Scientist: What surface of the target does this nanobody cover?

Colleague: It covers a helical face and an adjoining loop of human Enhancer of rudimentary homolog. All structures and outcomes here are computed, by comparing predicted interfaces, rather than measured.

Scientist: The target sequence is: SHTILLVQPTKRPEGRTYADYESVNECMEGVCKMYEEHLKRMNPNSPSITYDISQLFDFIDDLADLSCLVYRADTQTYQPYNKDWIKEKIYVLLRRQAQQAGK

The starting nanobody, our first baseline, is: EVQLVESGGGVVQPGGSLRLSCAASGFTFSKSFMSWVRQAPGKGPEWVSSIMPSGNQKLYADSVKGRFTISRDNSKNTLYLQMNSLRPEDTALYYCARDLLIIRSDGGFILRFHSSQGTLVTVSS

The predicted pose of the binder on its target:
Amino acid sequence: SHTILLVQPTKRPEGRTYADYESVNECMEGVCKMYEEHLKRMNPNSPSITYDISQLFDFIDDLADLSCLVYRADTQTYQPYNKDWIKEKIYVLLRRQAQQAGK
Amino acid sequence: EVQLVESGGGVVQPGGSLRLSCAASGFTFSKSFMSWVRQAPGKGPEWVSSIMPSGNQKLYADSVKGRFTISRDNSKNTLYLQMNSLRPEDTALYYCARDLLIIRSDGGFILRFHSSQGTLVTVSS
Repeated sequence: SHTILLVQPTKRPEGRTYADYESVNECMEGVCKMYEEHLKRMNPNSPSITYDISQLFDFIDDLADLSCLVYRADTQTYQPYNKDWIKEKIYVLLRRQAQQAGK
Repeated sequence: EVQLVESGGGVVQPGGSLRLSCAASGFTFSKSFMSWVRQAPGKGPEWVSSIMPSGNQKLYADSVKGRFTISRDNSKNTLYLQMNSLRPEDTALYYCARDLLIIRSDGGFILRFHSSQGTLVTVSS
């Protein structure tokens, strides 16, 4: 489902931004990439970035707001979801990817 | 120092049930991802189940789905595994683990565990 991510990094509304994705999973990967780009800016000389999921969740919690709108074809509307839902979907996605990679 | 103490293991007949407990100390349990891992005799470790710090999301290996339930009580710093419909292939040393899921930007993952002695579960007639 088409998914729109809404980001407000600080309390200042002029920093609000959005991005759109073809699916919820791609949106969740987009949130991870947003954190990875943050880490790259802080560590520009590192050839690769590593982090644990709790560091990602702390980053999300520090954002003034993070939400997404998920398209529902049955109602032709967008359903809103908050930070907690996003964190849960990221956990499920990354945990399953890690289990598949370890096989 | 991180300490994890498992209990509740024992001998049970096929089809039986057991509830495992894991008492945690030395870290902020309520902010930690937790897992159960088991190791059968002569085999490598096998991931069984994981749970988010909040308890809102739970994951299970296909081999235990529908039979095992992971839970946590953050007020008691305790992790649980309810095991129903036990089978002989569930025989293993079960240990709880503080679960660290490490993500690499190149697409790789590292799973790291801190665990202790475990509790033995034997399923036999």

Colleague: Numbering runs sequentially along each chain, with no antibody scheme. The binder's Leu101, Ile103 and Ser105 pair backbone to backbone with target Ile53, Tyr51 and Ile49, while other binder residues cover the helix bearing target Tyr91 and Arg95.

Scientist: Binder Met52 rests on target Glu88 and Tyr91, and binder Phe113 grazes target Arg95. Would Met52Phe with Phe113Gln be a gain or a loss for binding?

Colleague: Neither one, as predicted. Phe52 additionally reaches target Phe57 and Lys87, while Gln113 has no lasting contact. Losses elsewhere, including binder Ser50's hydrogen bond to target Arg95, may offset the ring's wider reach.

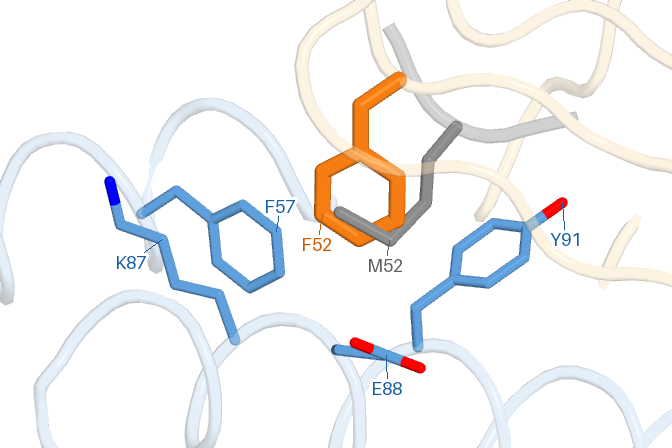
Met52Phe beside target Phe57, Lys87, Glu88 and Tyr91, with the old side chain gray, the new orange and target residues blue. Each close-up shows one of several predicted models, with close polar atoms joined by dashes; the text follows the consensus of the predictions, so the two can differ.

Scientist: Binder Ser105 touches target Glu36 and hydrogen-bonds to target Ile49's backbone. What's the likely effect of Ser105Asn?

Colleague: Likely a loss in binding. Asn105 keeps the Ile49 bonds but leaves Glu36, and some hydrophobic packing elsewhere disappears. The larger side chain may fit this spot less comfortably.

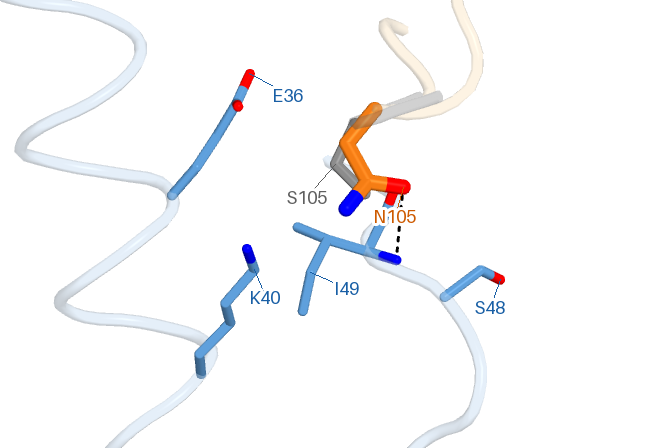
Ser105Asn with target Glu36, Lys40, Ser48 and Ile49.

Scientist: Binder Gln57 hydrogen-bonds to target Glu88 and lies against Tyr91 and Val92. Does the Gln57Lys variant hold on as well as before?

Colleague: Yes, just as well, in the model. Lys57 touches Glu88 and Val92 without a hydrogen bond or salt bridge, suggesting that the original bond is dispensable.

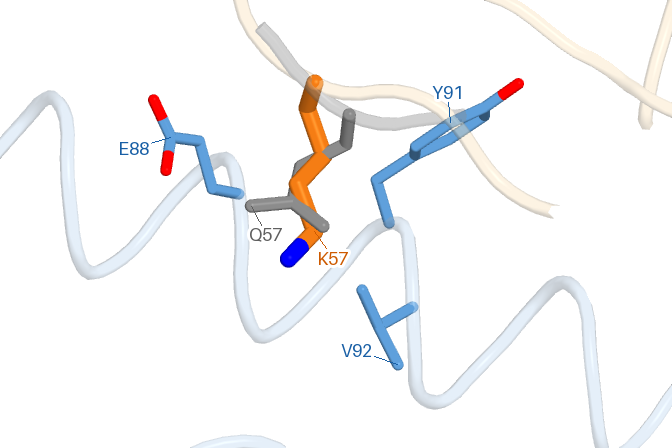
Gln57Lys with target Glu88, Tyr91 and Val92.

Scientist: Binder Ile103 contacts target Tyr51, Ile53 and Leu94, and binder Phe109 covers target Leu94, Gln97 and Ala98. Which binds more tightly, the baseline or Ile103Pro with Phe109Pro?

Colleague: The baseline is predicted to. The variant cannot be placed reliably on the target, so contacts offer no explanation. Proline restricts the backbone, and two might make the binder's loop harder to seat in this setting.

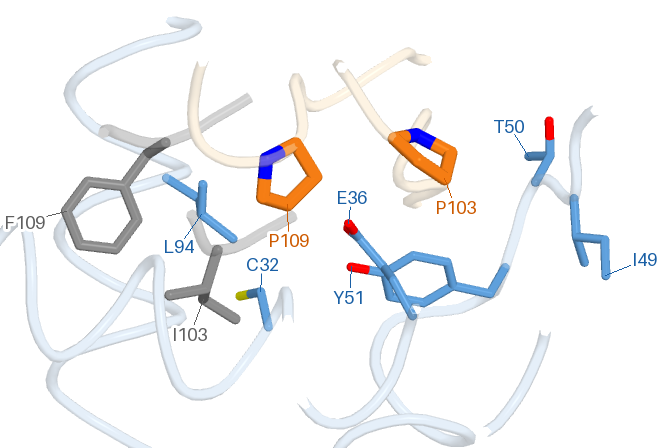
Ile103Pro and Phe109Pro, the old binder overlaid on the new pose, with target Cys32, Glu36, Ile49, Thr50, Tyr51 and Leu94.

Scientist: Binder Ser50 hydrogen-bonds to target Arg95. Would Ser50Val bind less well than the baseline?

Colleague: No, it is expected to bind about as well. Val50 sits against target Tyr91 and Arg95, so nonpolar packing may compensate for the missing bond.

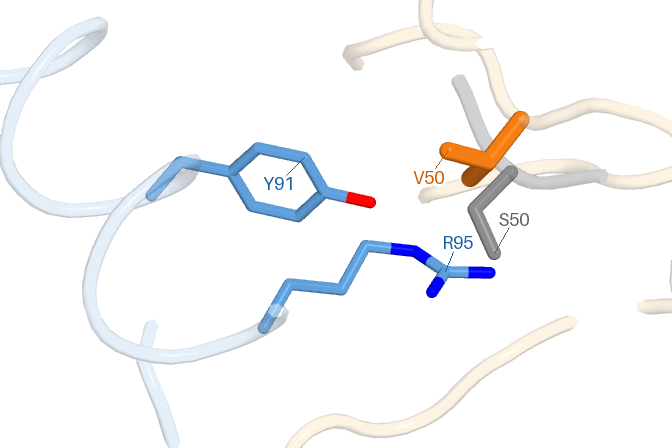
Ser50Val with target Tyr91 and Arg95.

Scientist: Binder Leu59 leans on target Tyr91 and Arg95. Would Leu59Ser be a gain or a loss?

Colleague: Neither, by prediction. The short serine only brushes those residues, which suggests that leucine's packing contributes little here.

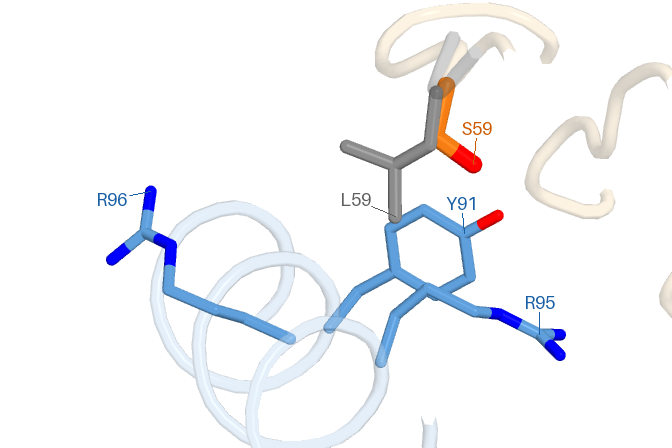
Leu59Ser with target Tyr91, Arg95 and Arg96.

Scientist: Binder Ile51 scarcely reaches target Tyr91, while binder Ile103 meets target Tyr51, Ile53 and Leu94. What's the likely effect of Ile51Tyr with Ile103Val?

Colleague: Likely no real change, although the binder shifts. Its new tyrosine finds no stable partner. Val103 loses Ile53 and Leu94 but keeps the backbone bond to target Tyr51, which may matter more than side-chain bulk.

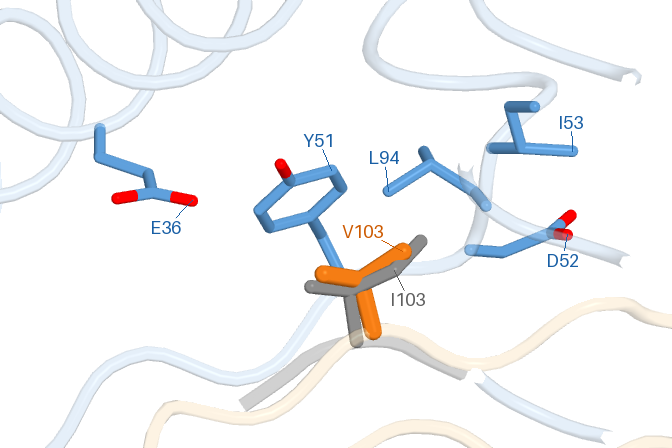
Ile103Val with target Glu36, Tyr51, Asp52, Ile53 and Leu94.

Scientist: In the unchanged baseline, binder Met52 and Phe109 lie along the target helix, and Ile103 pairs with target Tyr51. Does a variant combining Met52Phe, Ile103Pro and Phe109Pro hold on as well?

Colleague: Yes, and even better in the prediction, so it becomes the baseline. Phe52 spans target Phe57, Lys87, Glu88 and Tyr91. Pro103 keeps isoleucine's contacts, including the backbone bond, which proline can still accept through its carbonyl, and adds target Asp52. Pro109 covers target Leu94, Gln97 and Ala98.

The same prolines fare poorly without Phe52, so the substitutions appear interdependent. Perhaps the aromatic ring anchors a pose in which a stiffer loop fits.

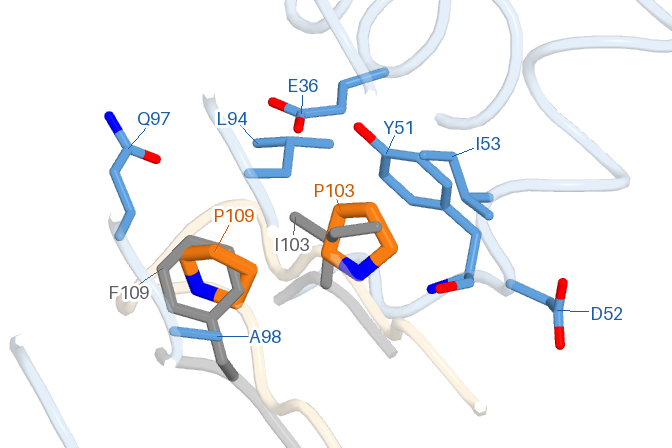
Ile103Pro and Phe109Pro with target Glu36, Tyr51, Asp52, Ile53, Leu94, Gln97 and Ala98.

Scientist: Binder Phe52 now fills that helical patch, Arg104 touches target Thr50, and Ser105 meets target Glu36 and Ile49. Which binds more tightly, this baseline or Phe52Trp with Arg104Ser and Ser105Asp?

Colleague: The baseline does, as modelled. Ser104 keeps Thr50 and Asp105 gains a salt bridge to target Lys40, but Trp52 loses target Lys87, and binder Gln57 loses its bond to target Glu88. Bulkier residues at 52 or 105 may fit poorly, though no single substitution can be blamed.

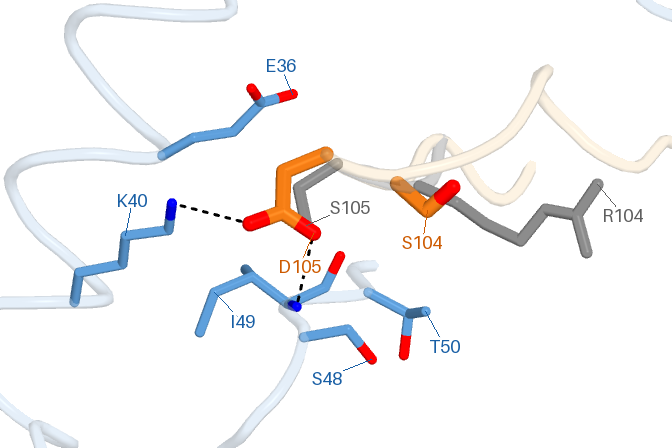
Ser105Asp and Arg104Ser with target Glu36, Lys40, Ser48, Ile49 and Thr50.

Scientist: Binder Asp99 hydrogen-bonds to target Tyr91 and forms a salt bridge with Arg95. Binder Leu101 pairs with target Ile53 and touches Tyr91, Leu94 and Arg95, while binder Ser105 holds target Ile49. Would Asp99Tyr, Leu101Val and Ser105His together bind less well?

Colleague: Probably, yes, though the prediction is uncertain. The binder slips: Tyr99 now pairs with target Ile53, Val101 pairs with target Tyr51, and His105 has no settled contact. The displaced pairing and missing salt bridge are plausible costs.

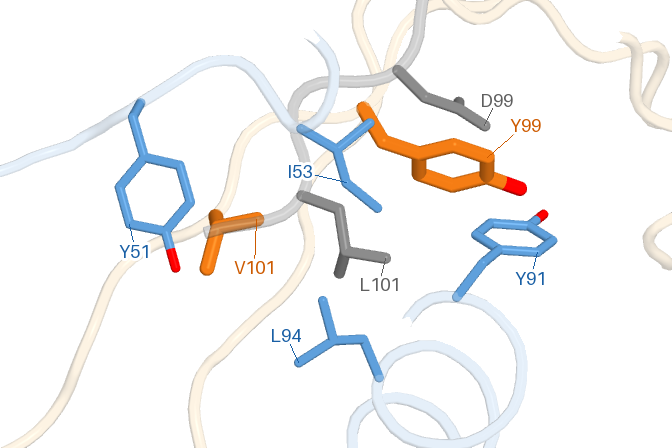
Leu101Val and Asp99Tyr, the old binder overlaid on the new pose, with target Tyr51, Ile53, Tyr91 and Leu94.

Scientist: Binder Gln57 hydrogen-bonds to target Glu88 and the Asp84 backbone, while binder Leu100 has no consistent partner. Would Gln57Thr with Leu100Arg be a gain or a loss?

Colleague: A predicted gain, and both enter the baseline. Thr57 gives up those bonds and simply rests on Glu88, while Arg100 forms a salt bridge with target Asp52. That new charge pair is a likely contributor, but neither substitution appears alone.

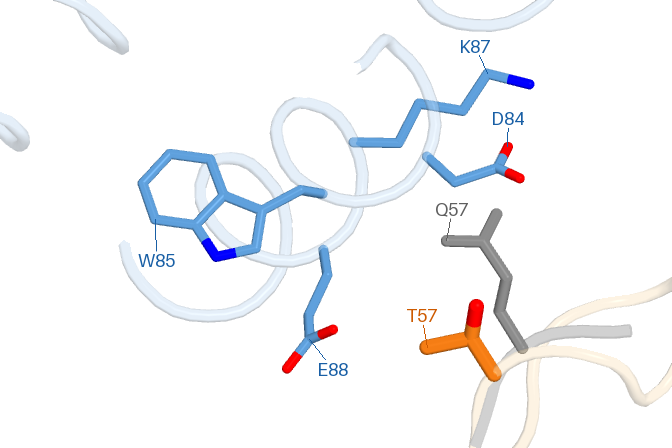
Gln57Thr with target Asp84, Trp85, Lys87 and Glu88.

Scientist: Binder Arg104 contacts only target Thr50. What's the likely effect of Arg104Leu?

Colleague: Likely a loss in binding. Leu104 nestles against target Glu36, Ile49 and Tyr51 and makes a backbone bond to Thr50, but binder Pro103 and Ser105 lose their backbone pairing. Accommodating the leucine seems to pull its neighbours out of line.

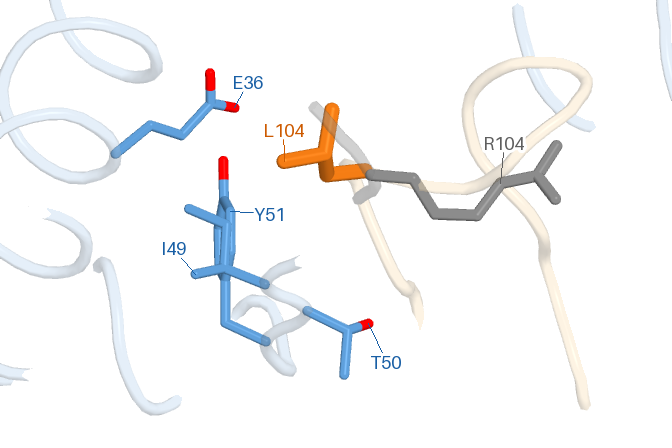
Arg104Leu with target Glu36, Ile49, Thr50 and Tyr51.

Scientist: Binder Ser54 makes no regular contact with the target. Does Ser54Asp hold on as well as before?

Colleague: Yes, and slightly better by computation, so it is carried forward. Asp54 makes no regular contact either, leaving this small gain unexplained.

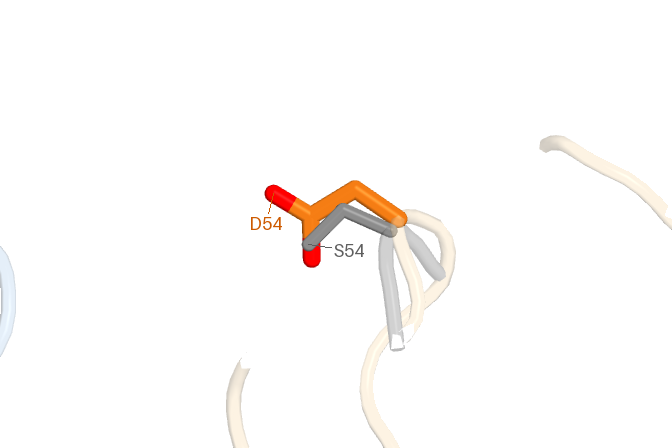
Ser54Asp, with no target residue near enough to draw.

Scientist: Binder Lys58 also lacks a steady target partner. Which binds more tightly, Lys58Thr or the baseline?

Colleague: Neither; they look equivalent in the model, and lysine stays. Thr58 likewise finds no partner, which probably explains the tolerance.

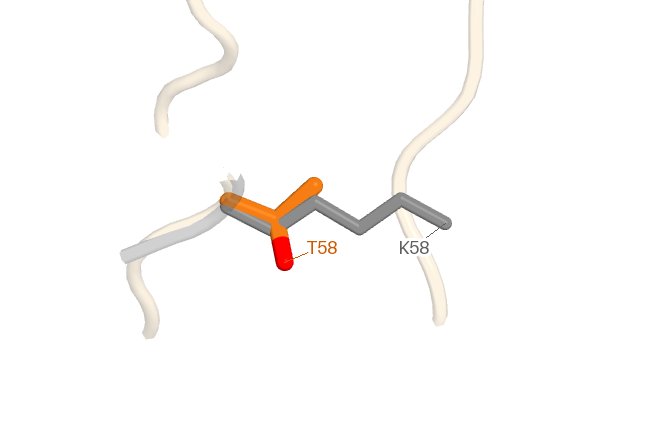
Lys58Thr, with no target residue near enough to draw.

Scientist: Binder Ser35 skims target Tyr91 and Arg95, and binder Thr57 rests on target Glu88. Would Ser35Glu with Thr57Asn bind less well?

Colleague: Yes, far less well, according to the prediction. Glu35 hydrogen-bonds to Tyr91 and forms a salt bridge with Arg95, but the binder moves, Asn57 disengages, and Phe52 loses target Lys87 and Tyr91. Making room for glutamate may disrupt that packing, although Asn57 could share responsibility.

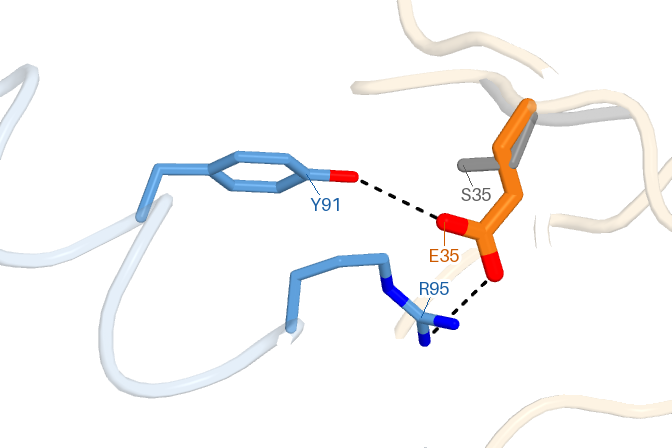
Ser35Glu, the old binder overlaid on the new pose, with target Tyr91 and Arg95.

Scientist: Binder Leu59 touches target Glu88, Tyr91 and Val92. Binder Arg100 pairs with target Asp52, and binder Ile102 grazes target Thr50 and Tyr51. Would Leu59His, Arg100Lys and Ile102Leu together be a gain or a loss?

Colleague: A large predicted loss. His59 leaves Tyr91 but hydrogen-bonds to Glu88, Lys100 keeps the salt bridge, and Leu102 touches Asp52. Binder Phe52 loses target Lys87, yet these modest changes don't account for so large a drop.

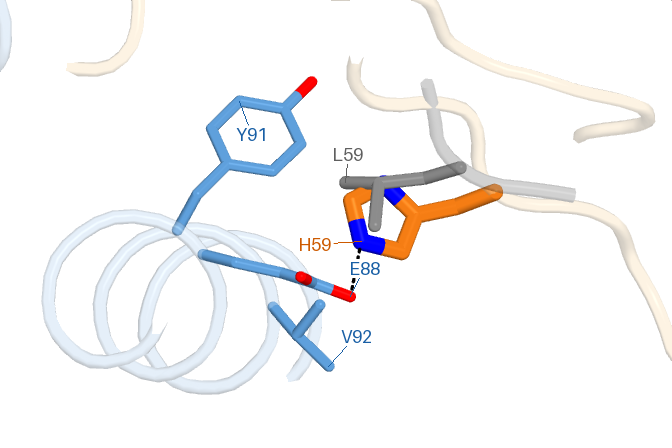
Leu59His with target Glu88, Tyr91 and Val92.

Scientist: Which design is best overall?

Colleague: The one carrying Met52Phe, Ser54Asp, Gln57Thr, Leu100Arg, Ile103Pro and Phe109Pro. It is predicted to bind far better than the start, with a confidently modelled interface.

Its sequence is: EVQLVESGGGVVQPGGSLRLSCAASGFTFSKSFMSWVRQAPGKGPEWVSSIFPDGNTKLYADSVKGRFTISRDNSKNTLYLQMNSLRPEDTALYYCARDRLIPRSDGGPILRFHSSQGTLVTVSS

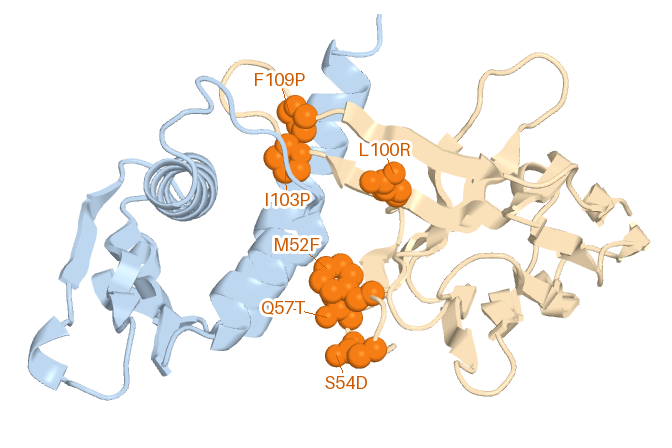
The final complex, target pale blue and binder pale orange, with side chains that differ from the start as orange spheres.

Scientist: So what does this target want from a binder?

Colleague: The predictions favor backbone pairing from binder Leu101, Pro103 and a small Ser105 to target Ile53, Tyr51 and Ile49. They favor aromatic rings at binder 33 and 52 against target Phe57 and Tyr91, with the prolines at 103 and 109 paying off only alongside Phe52. Complementary charges complete the interface: binder Asp99 meets target Arg95, and binder Arg100, introduced with Thr57, meets target Asp52.

Binder positions 50, 57, 58 and 59 tolerate some change. The predictions argue against enlarging Ser105, placing leucine at 104, or adding contacts at the expense of the backbone pairing or Phe52's packing.